Mutations in an antibody Fv directed at an ImmA/IrrE family metallo-endopeptidase

The site on this Bacillales ImmA/IrrE family metallo-endopeptidase poses a mixed chemical problem. Its strands present aromatic and aliphatic side chains beside open backbone groups, while neighbouring loops carry acids, an amide and further rings. An antibody must cover the nonpolar surface without stranding the polar groups. All structures and binding outcomes described here come from computational prediction, not experiment.

Target sequence: MPYIKKKIEALTKKYKTNCPFQLAQSKGILVQYADLGETLGFYFQSNRIQIININYNLQQHEQRFVCAHELGHAVLHSKANAPFMKKNTFLSVDRLEVEANRFAVELLLPDEVFYEHKDSSMTVQEIAAMYCVPGEIAHLKKMDPHGLDDRVCFYR

Starting antibody: VH: QVHLVQSGSELKKPGASVKVSCKASGYPILFLTLKWVRQAPGQGLEWMGWIIPAFGIPAYAQGFTGRFVFSLDTSVDTAFLEISSLKTEDTGIYYCATELYFPDTSSSGGLIVDSVWGRGTLVTVSS VL: QSVLTQPPSASGTPGQSVNISCSGSSSNIGSGYVYWYQQLPGTAPKLLIYRDDERPSGVPDRFSGSKSDTSASLAISGLRSEDEADYYCATRDKSLNAMLFGGGTKLTVL

Predicted complex (target, then binder):
Amino acid sequence: MPYIKKKIEALTKKYKTNCPFQLAQSKGILVQYADLGETLGFYFQSNRIQIININYNLQQHEQRFVCAHELGHAVLHSKANAPFMKKNTFLSVDRLEVEANRFAVELLLPDEVFYEHKDSSMTVQEIAAMYCVPGEIAHLKKMDPHGLDDRVCFYR
Amino acid sequence: QVHLVQSGSELKKPGASVKVSCKASGYPILFLTLKWVRQAPGQGLEWMGWIIPAFGIPAYAQGFTGRFVFSLDTSVDTAFLEISSLKTEDTGIYYCATELYFPDTSSSGGLIVDSVWGRGTLVTVSS
Amino acid sequence: QSVLTQPPSASGTPGQSVNISCSGSSSNIGSGYVYWYQQLPGTAPKLLIYRDDERPSGVPDRFSGSKSDTSASLAISGLRSEDEADYYCATRDKSLNAMLFGGGTKLTVL
């Protein structure tokens, strides 16, 4: 858990961005789009080439989260070919998919975002949606122990 | 740059089988999504289905779930369409195609589009 | 009986403009991106328009796409004799979970 957040902090500091597309480019990961039907995206590697495939028919904010999720596989699970990402992947209990979802959430929602909205009337789901994170998985966000309430304040 | 090369024309009798090939070059077939499209003589385009080579799982449009089989030999970057128990109404041109979109970092908001169709394979079924 | 309905033919004279319509439903055009393909006689289809109104590199800007509600339109301005071809709209249908092609429109340039 903390290792994912530390990896993201190192990546964003090194490349000066939290944009998953820019990070993929900087790491030499090919991003491509195609019609994938009901599949949201997938990560695949072969012959030392890493590819993130994103469903072309998704809205751009959905594509951003899919890119962040598949980047999570490329960074955390680089030698594994992950299964197709589908809408039910947001509720998956599979370890690799949970880690990829957590990577995406932590990448797209740095702690600073929540501090900037601390006094607003916005829910965590509303804040997450502003940053392209589906409401179903916003609870994966973990705050530093000395910041806001403990992680998963909407867990209950 | 992706290129798709299809096998040559086929003349078959009803009841026979045919296997059309589609060889990819310039990009590994494992990284493509491939579509198959039929065009009967003098008619429009008809989507038959697709295959995502990375996972080897075909999807067929309604009406193509029986005698039509999509397959791959990734060792030679080649996709296949096999049609069994041929009927005269199977006569037509069969296309393989791929359409990929890439971010274009050199222009504002654009995509680089790599849309490639094979030249088509004419399959003629007559007695 | 194509789910996506196009006029079977259209015509114009060189230099004029023509519109080719594509009518669908909320489960296809109303919920997804529309594509347009040009098929010159004896050749494979070629992508003209993607994402309703975007052109691939190399497609002249006299080709333009638009969409409103459950209908789409391909506009061709400054008609040339080489534009004589069949034109197909295409989109994904969520209910059928399938790509659809319109029936095609034969454009004649007189």

Numbering is sequential along each chain. Initially, heavy-chain CDR-H1 and CDR-H2 cover the target's F42, F44, I49 and I51, CDR-H3 lies along target residues 30 to 33, and the light chain meets target D35, E38, Y56 and N57. Each candidate is built on, and compared with, the best design so far, called the incumbent.

The first candidate carries light-chain G32S and Y33F, both in CDR-L1, and computed binding is essentially unchanged. Neither glycine nor serine makes a lasting target contact. Phenylalanine rests against target N57 as tyrosine does, suggesting that the hydroxyl is dispensable. The starting design remains the incumbent.

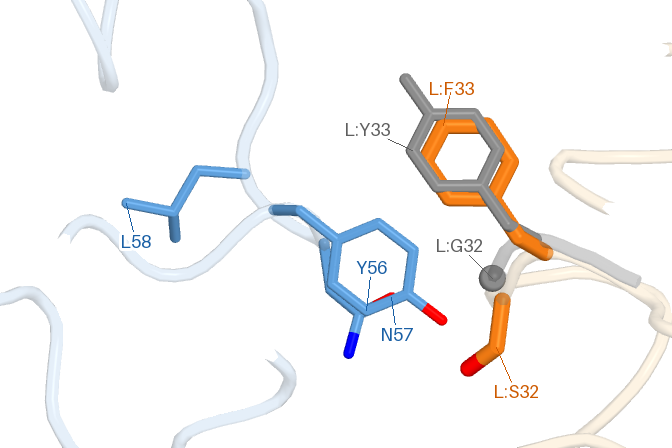
Light-chain Y33F and G32S near target Y56, N57 and L58, with old side chains in gray, new ones in orange and target residues in blue. In every panel, a dashed line is a polar contact in that particular model; the text goes by what most predictions agree on, which may be fewer bonds.

Pairing light-chain Y33F with heavy-chain T105S leaves predicted affinity about level. The ring again meets target N57. In CDR-H3, serine gives up threonine's faint contact with target Q25, while light-chain R51 gains a hydrogen bond to the target L58 backbone. Neither mutation is retained.

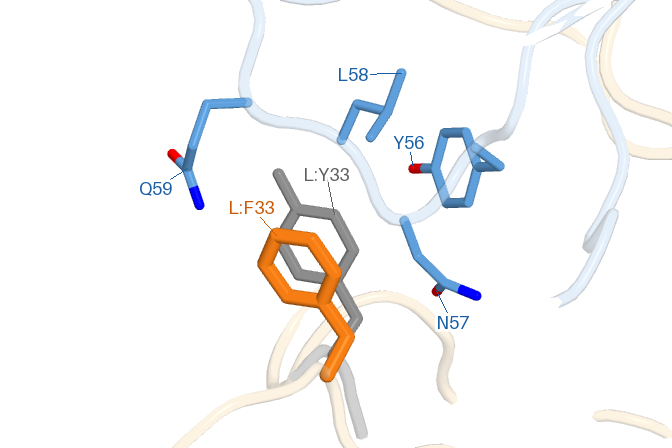
Light-chain Y33F beside target Y56, N57, L58 and Q59.

With heavy-chain F102L and light-chain R92Q, predicted affinity falls sharply. The smaller leucine in CDR-H3 keeps target Q32 but loses target L30. In CDR-L3, glutamine replaces arginine's salt bridge to target D35 with a hydrogen bond to target N57. Heavy-chain K35 takes over the salt bridge, apparently without making up for the combined losses.

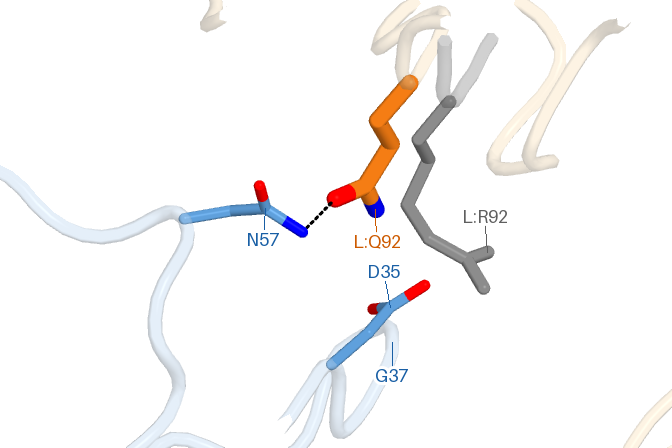
Light-chain R92Q with target D35, G37 and N57.

A candidate combining heavy-chain T33V and F55K with light-chain G32S scores above the incumbent. In CDR-H1, valine preserves the contact with target A34, offering a methyl in place of a hydroxyl. In CDR-H2, lysine gives up target F42 but still lies against target F84, and its amine hydrogen-bonds to the target A82 backbone. A long chain with a polar tip may suit this loop, although its contribution is not isolated. The serine still has no stable partner. All three mutations carry forward.

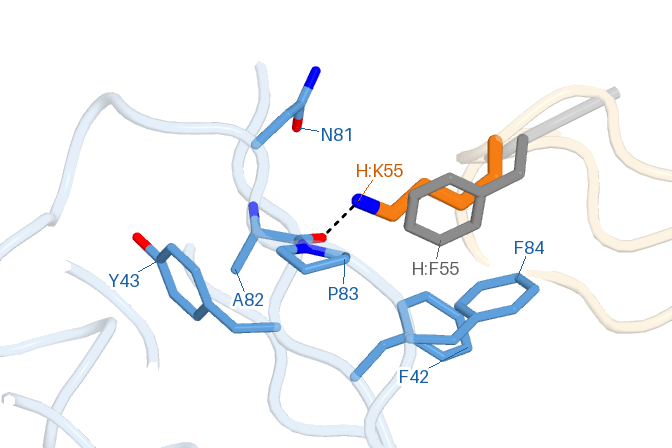
Heavy-chain F55K among target F42, Y43, N81, A82, P83 and F84.

Computed binding goes down with heavy-chain Y27F and light-chain Y35F and R92I. Removing the tyrosine hydroxyls costs hydrogen bonds to target Q32 and N57, respectively, though both rings find nonpolar contact. Isoleucine cannot pair with the charge of target D35 and only grazes it. Leaving these polar groups less satisfied plausibly explains the decline.

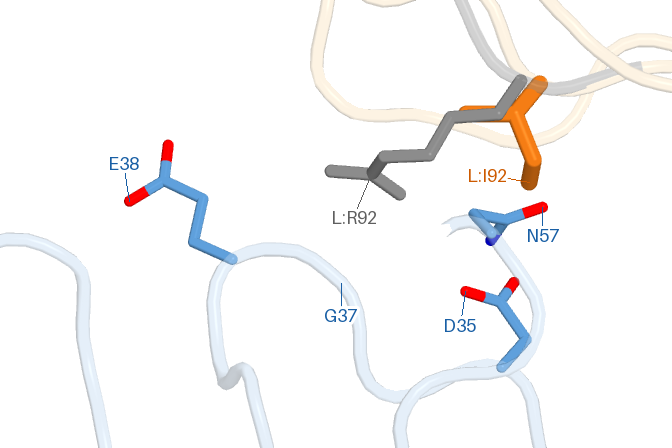
Light-chain R92I near target D35, G37, E38 and N57.

Heavy-chain L100P and Y101Q, adjacent in CDR-H3, score far below the incumbent. The tyrosine lies against target Y33 and Y56 and forms a main-chain hydrogen bond with target Y33; glutamine merely brushes the area. That backbone pairing shifts to heavy-chain F102, and heavy-chain F31 loses its backbone bond to target Q32. Proline, like leucine, makes little contact, but its constrained backbone may help displace the loop.

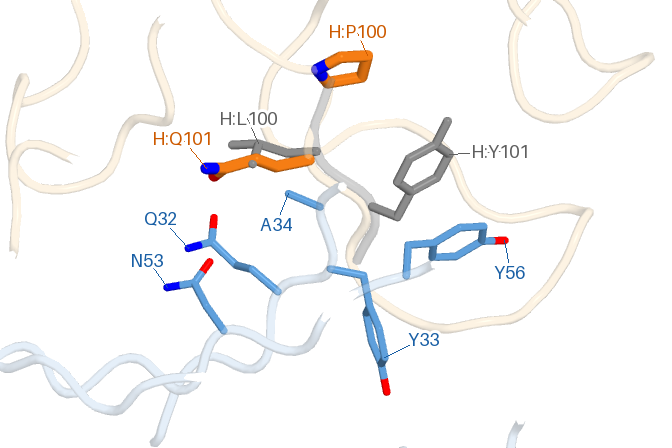
Heavy-chain L100P and Y101Q opposite target Q32, Y33, A34, N53 and Y56.

Predicted affinity rises with heavy-chain Y101F and light-chain M99E. Phenylalanine preserves the backbone bond and the packing against target Y33 and Y56. In CDR-L3, glutamate brings a negative charge near target D35, which methionine only skims, and this would ordinarily be unfavorable. Light-chain Y33 gains a backbone hydrogen bond with target N57 as light-chain Y35 loses its bond to that residue. The contacts do not clearly explain the gain. Both mutations enter the incumbent.

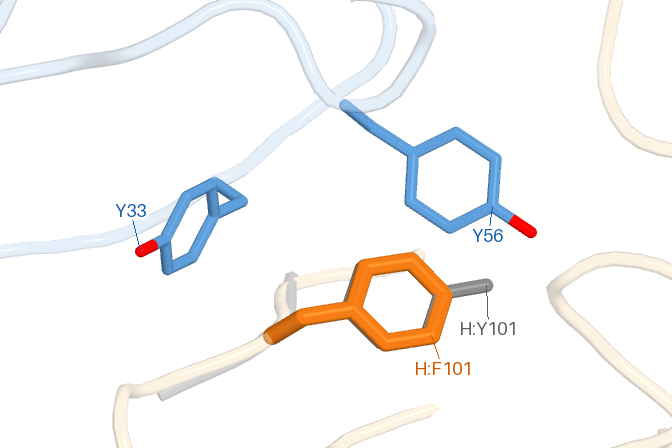
Heavy-chain Y101F with target Y33 and Y56.

The next candidate carries heavy-chain K55M, F101E and T105Q, and computed binding goes down steeply. Methionine keeps target F84 but cannot donate lysine's hydrogen bond, while glutamine gains one to target Q25. Glutamate retains the backbone pairing yet places a charge against target Y33 and Y56, probably a poor substitute for a ring. Light-chain Y50 and R51 also lose their hold on target Y56.

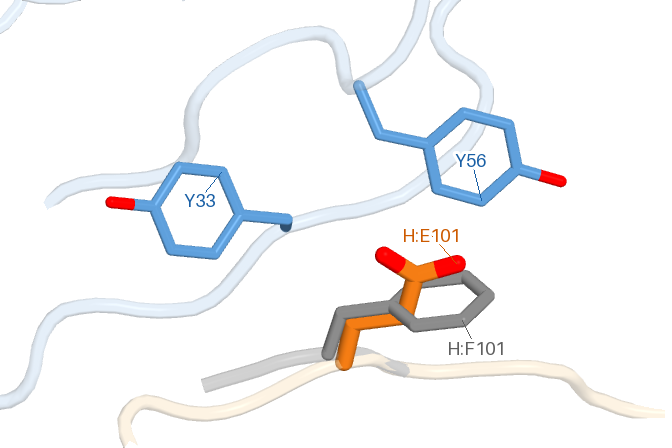
Heavy-chain F101E with target Y33 and Y56.

Heavy-chain L30Y, E99G and F102L together bring a large fall in predicted affinity. Tyrosine in CDR-H1 still meets target F44, leucine still meets target Q32, and position 99 remains peripheral. Light-chain hydrogen bonds to target Y56 and N57 disappear, however. Glycine may loosen CDR-H3, and F102L has now featured in two steep declines, though never alone.

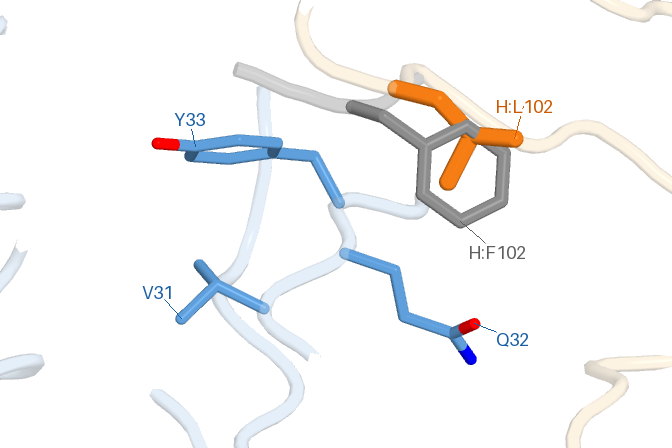
Heavy-chain F102L alongside target V31, Q32 and Y33.

Combining heavy-chain L30T with the reversion F101Y gives a candidate that scores below the incumbent. Both positions keep their partners, target F44 for the former and target Y33 and Y56 for the latter. Heavy-chain A54 loses target F42, and light-chain R51 loses its hydrogen bond to target Q63. Added hydroxyls may suit these nonpolar contacts less well, but their effects cannot be separated.

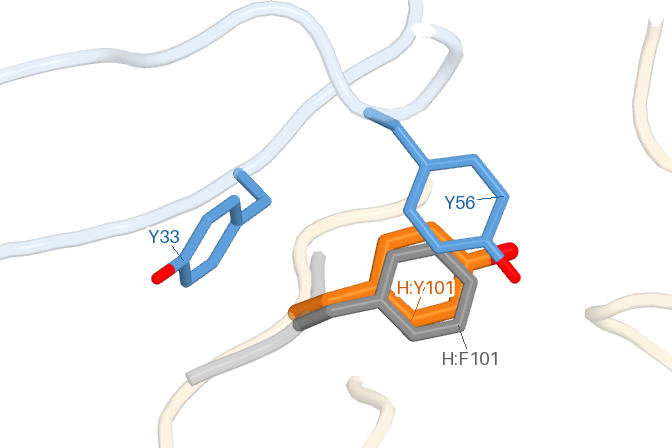
Heavy-chain F101Y with target Y33 and Y56.

For heavy-chain F31Y, L100I and P103T, computed binding goes down markedly. Tyrosine keeps the CDR-H1 contacts but adds a hydroxyl near the hydrophobic cluster of target F44, I49 and I51. Isoleucine gains packing against target Q32. Threonine loses proline's contact with target V31 and most of that with target Y33, and may also leave CDR-H3 less rigid.

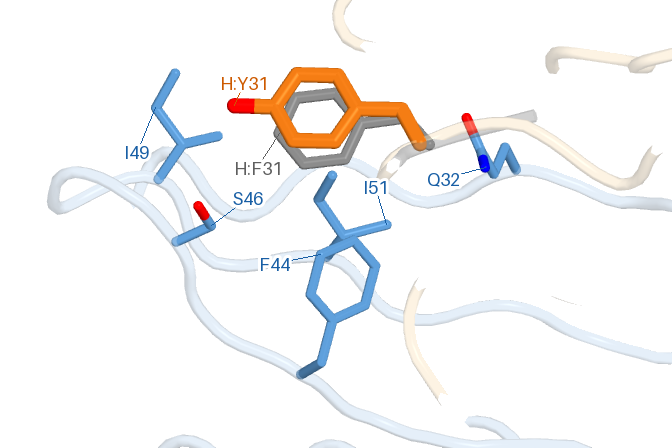
Heavy-chain F31Y among target Q32, F44, S46, I49 and I51.

Heavy-chain W50K and T105S score about even with the incumbent, which stays in place. In CDR-H2, lysine keeps tryptophan's contact with target L36 but not with target G37, and serine draws back from target Q25. The salt bridge from light-chain R92 to target D35 also lapses. Neither the indole nor that bridge appears indispensable in this setting.

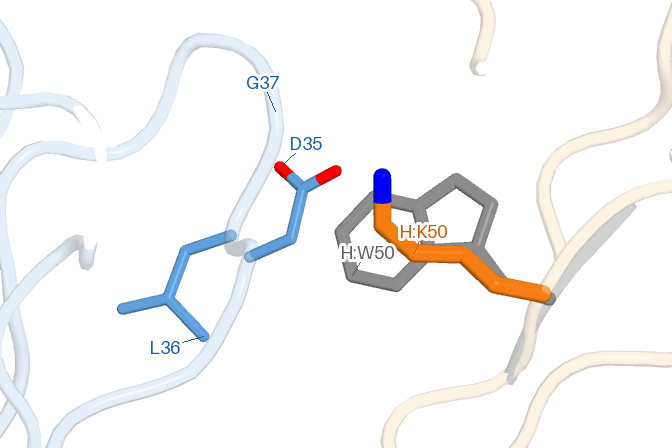
Heavy-chain W50K near target D35, L36 and G37.

Predicted affinity falls a long way with heavy-chain L30F and I52L plus light-chain N97L. Each keeps its partners: target F44, target F42 and F84, and target E38, respectively. The last now sets a hydrocarbon against an acid, and light-chain contacts with target Y56, N57 and Q63 are lost. Altered side-chain shapes may shift the whole Fv, but the local contacts reveal little.

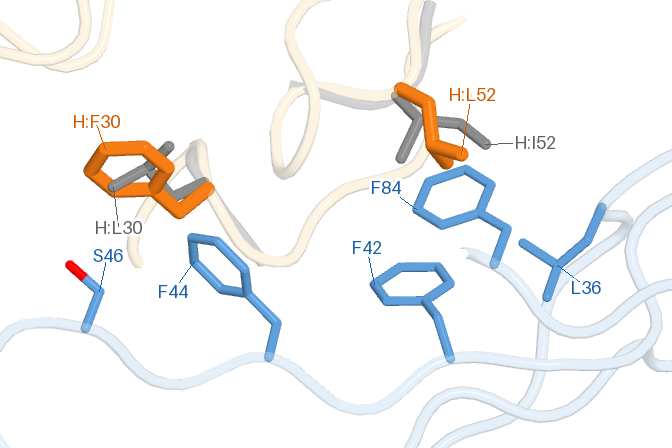
Heavy-chain I52L and L30F with target L36, F42, F44, S46 and F84.

Heavy-chain I52F and L100W also score far below the incumbent. Phenylalanine keeps target F84 but trades target F42 for L36, and tryptophan presses against target Q32. Meanwhile heavy-chain V33 loses target A34 and heavy-chain P103 loses target V31, suggesting that the added bulk pushes neighbours off the strand.

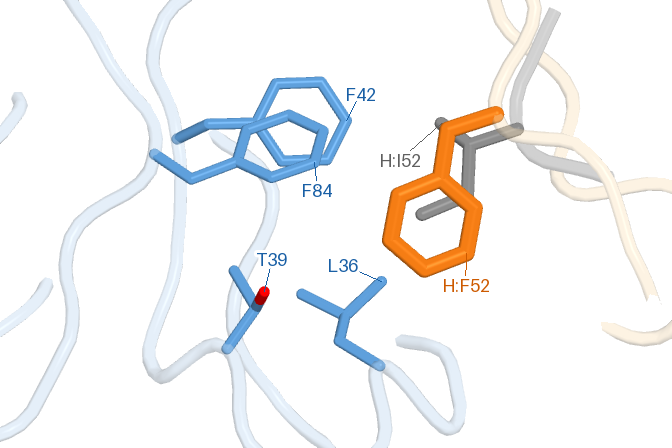
Heavy-chain I52F among target L36, T39, F42 and F84.

With heavy-chain L30F and W50Y and light-chain Y50T, computed binding goes down. Phenylalanine still meets target F44, and the new tyrosine exchanges tryptophan's packing for a hydrogen bond to the target L36 backbone. Threonine, in the light-chain framework, hardly reaches target Y56, which light-chain Y33 also releases. Thinner cover of that ring may outweigh the hydrogen bonds gained.

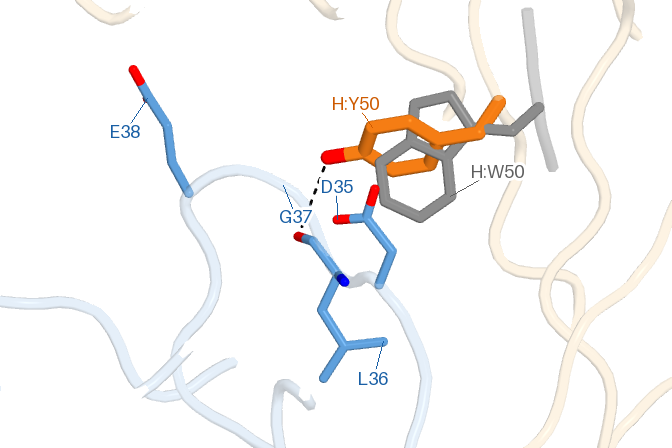
Heavy-chain W50Y beside target D35, L36, G37 and E38.

Introducing heavy-chain W50S and light-chain Y35N makes predicted affinity rise. Serine abandons the contacts with target L36 and G37. Asparagine keeps tyrosine's packing against target Y56 and adds a hydrogen bond to it, while heavy-chain F31 regains target S46. The compact amide may fit that tyrosine better, though the space freed by serine could also help. Both mutations are retained.

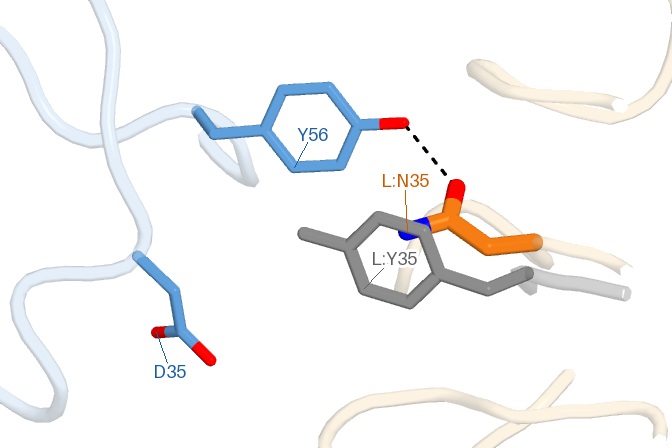
Light-chain Y35N with target D35 and Y56.

This last candidate is the best overall, and its predicted affinity lies far above that of the starting antibody, with a confidently modelled interface. It carries heavy-chain T33V, W50S, F55K and Y101F and light-chain G32S, Y35N and M99E.

Final antibody: VH: QVHLVQSGSELKKPGASVKVSCKASGYPILFLVLKWVRQAPGQGLEWMGSIIPAKGIPAYAQGFTGRFVFSLDTSVDTAFLEISSLKTEDTGIYYCATELFFPDTSSSGGLIVDSVWGRGTLVTVSS VL: QSVLTQPPSASGTPGQSVNISCSGSSSNIGSSYVNWYQQLPGTAPKLLIYRDDERPSGVPDRFSGSKSDTSASLAISGLRSEDEADYYCATRDKSLNAELFGGGTKLTVL

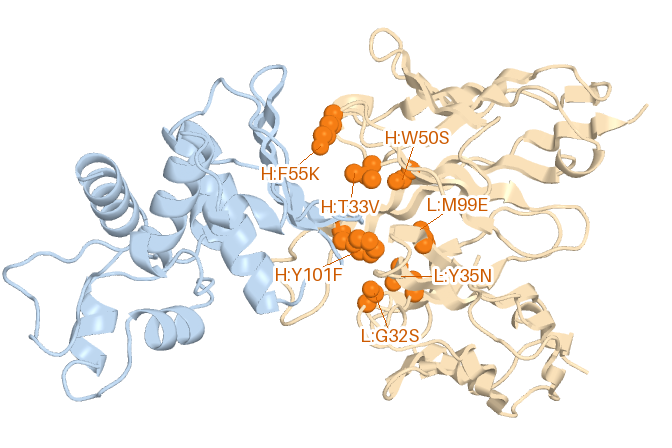
The final complex, with the target in pale blue, the antibody in pale orange and the mutated side chains as orange spheres.

The predictions favor a binder that pairs with the backbone of target Q32 and Y33 and covers the adjoining hydrophobic surface closely. On the heavy chain, this means phenylalanine at 31 for target F44, I49 and I51, aliphatic L30 and I52 for target F44, F42 and F84, and F101, F102 and P103 along the strand. Lysine suits heavy-chain 55, while heavy-chain 50 needs no large ring. Target Y56 is best enclosed by heavy-chain F101 and light-chain Y33, N35, Y50 and R51, which mix packing with hydrogen bonding. Heavy-chain Y27 and light-chain R92 and N97 supply polar partners for target Q32, D35 and E38.

The predictions disfavor glutamine or glutamate at heavy-chain 101, replacing heavy-chain L100, F102 or P103, extra bulk at heavy-chain 30 or 52, and stripping polar groups from the interface. Because every candidate combines mutations, these preferences for individual positions remain inferences.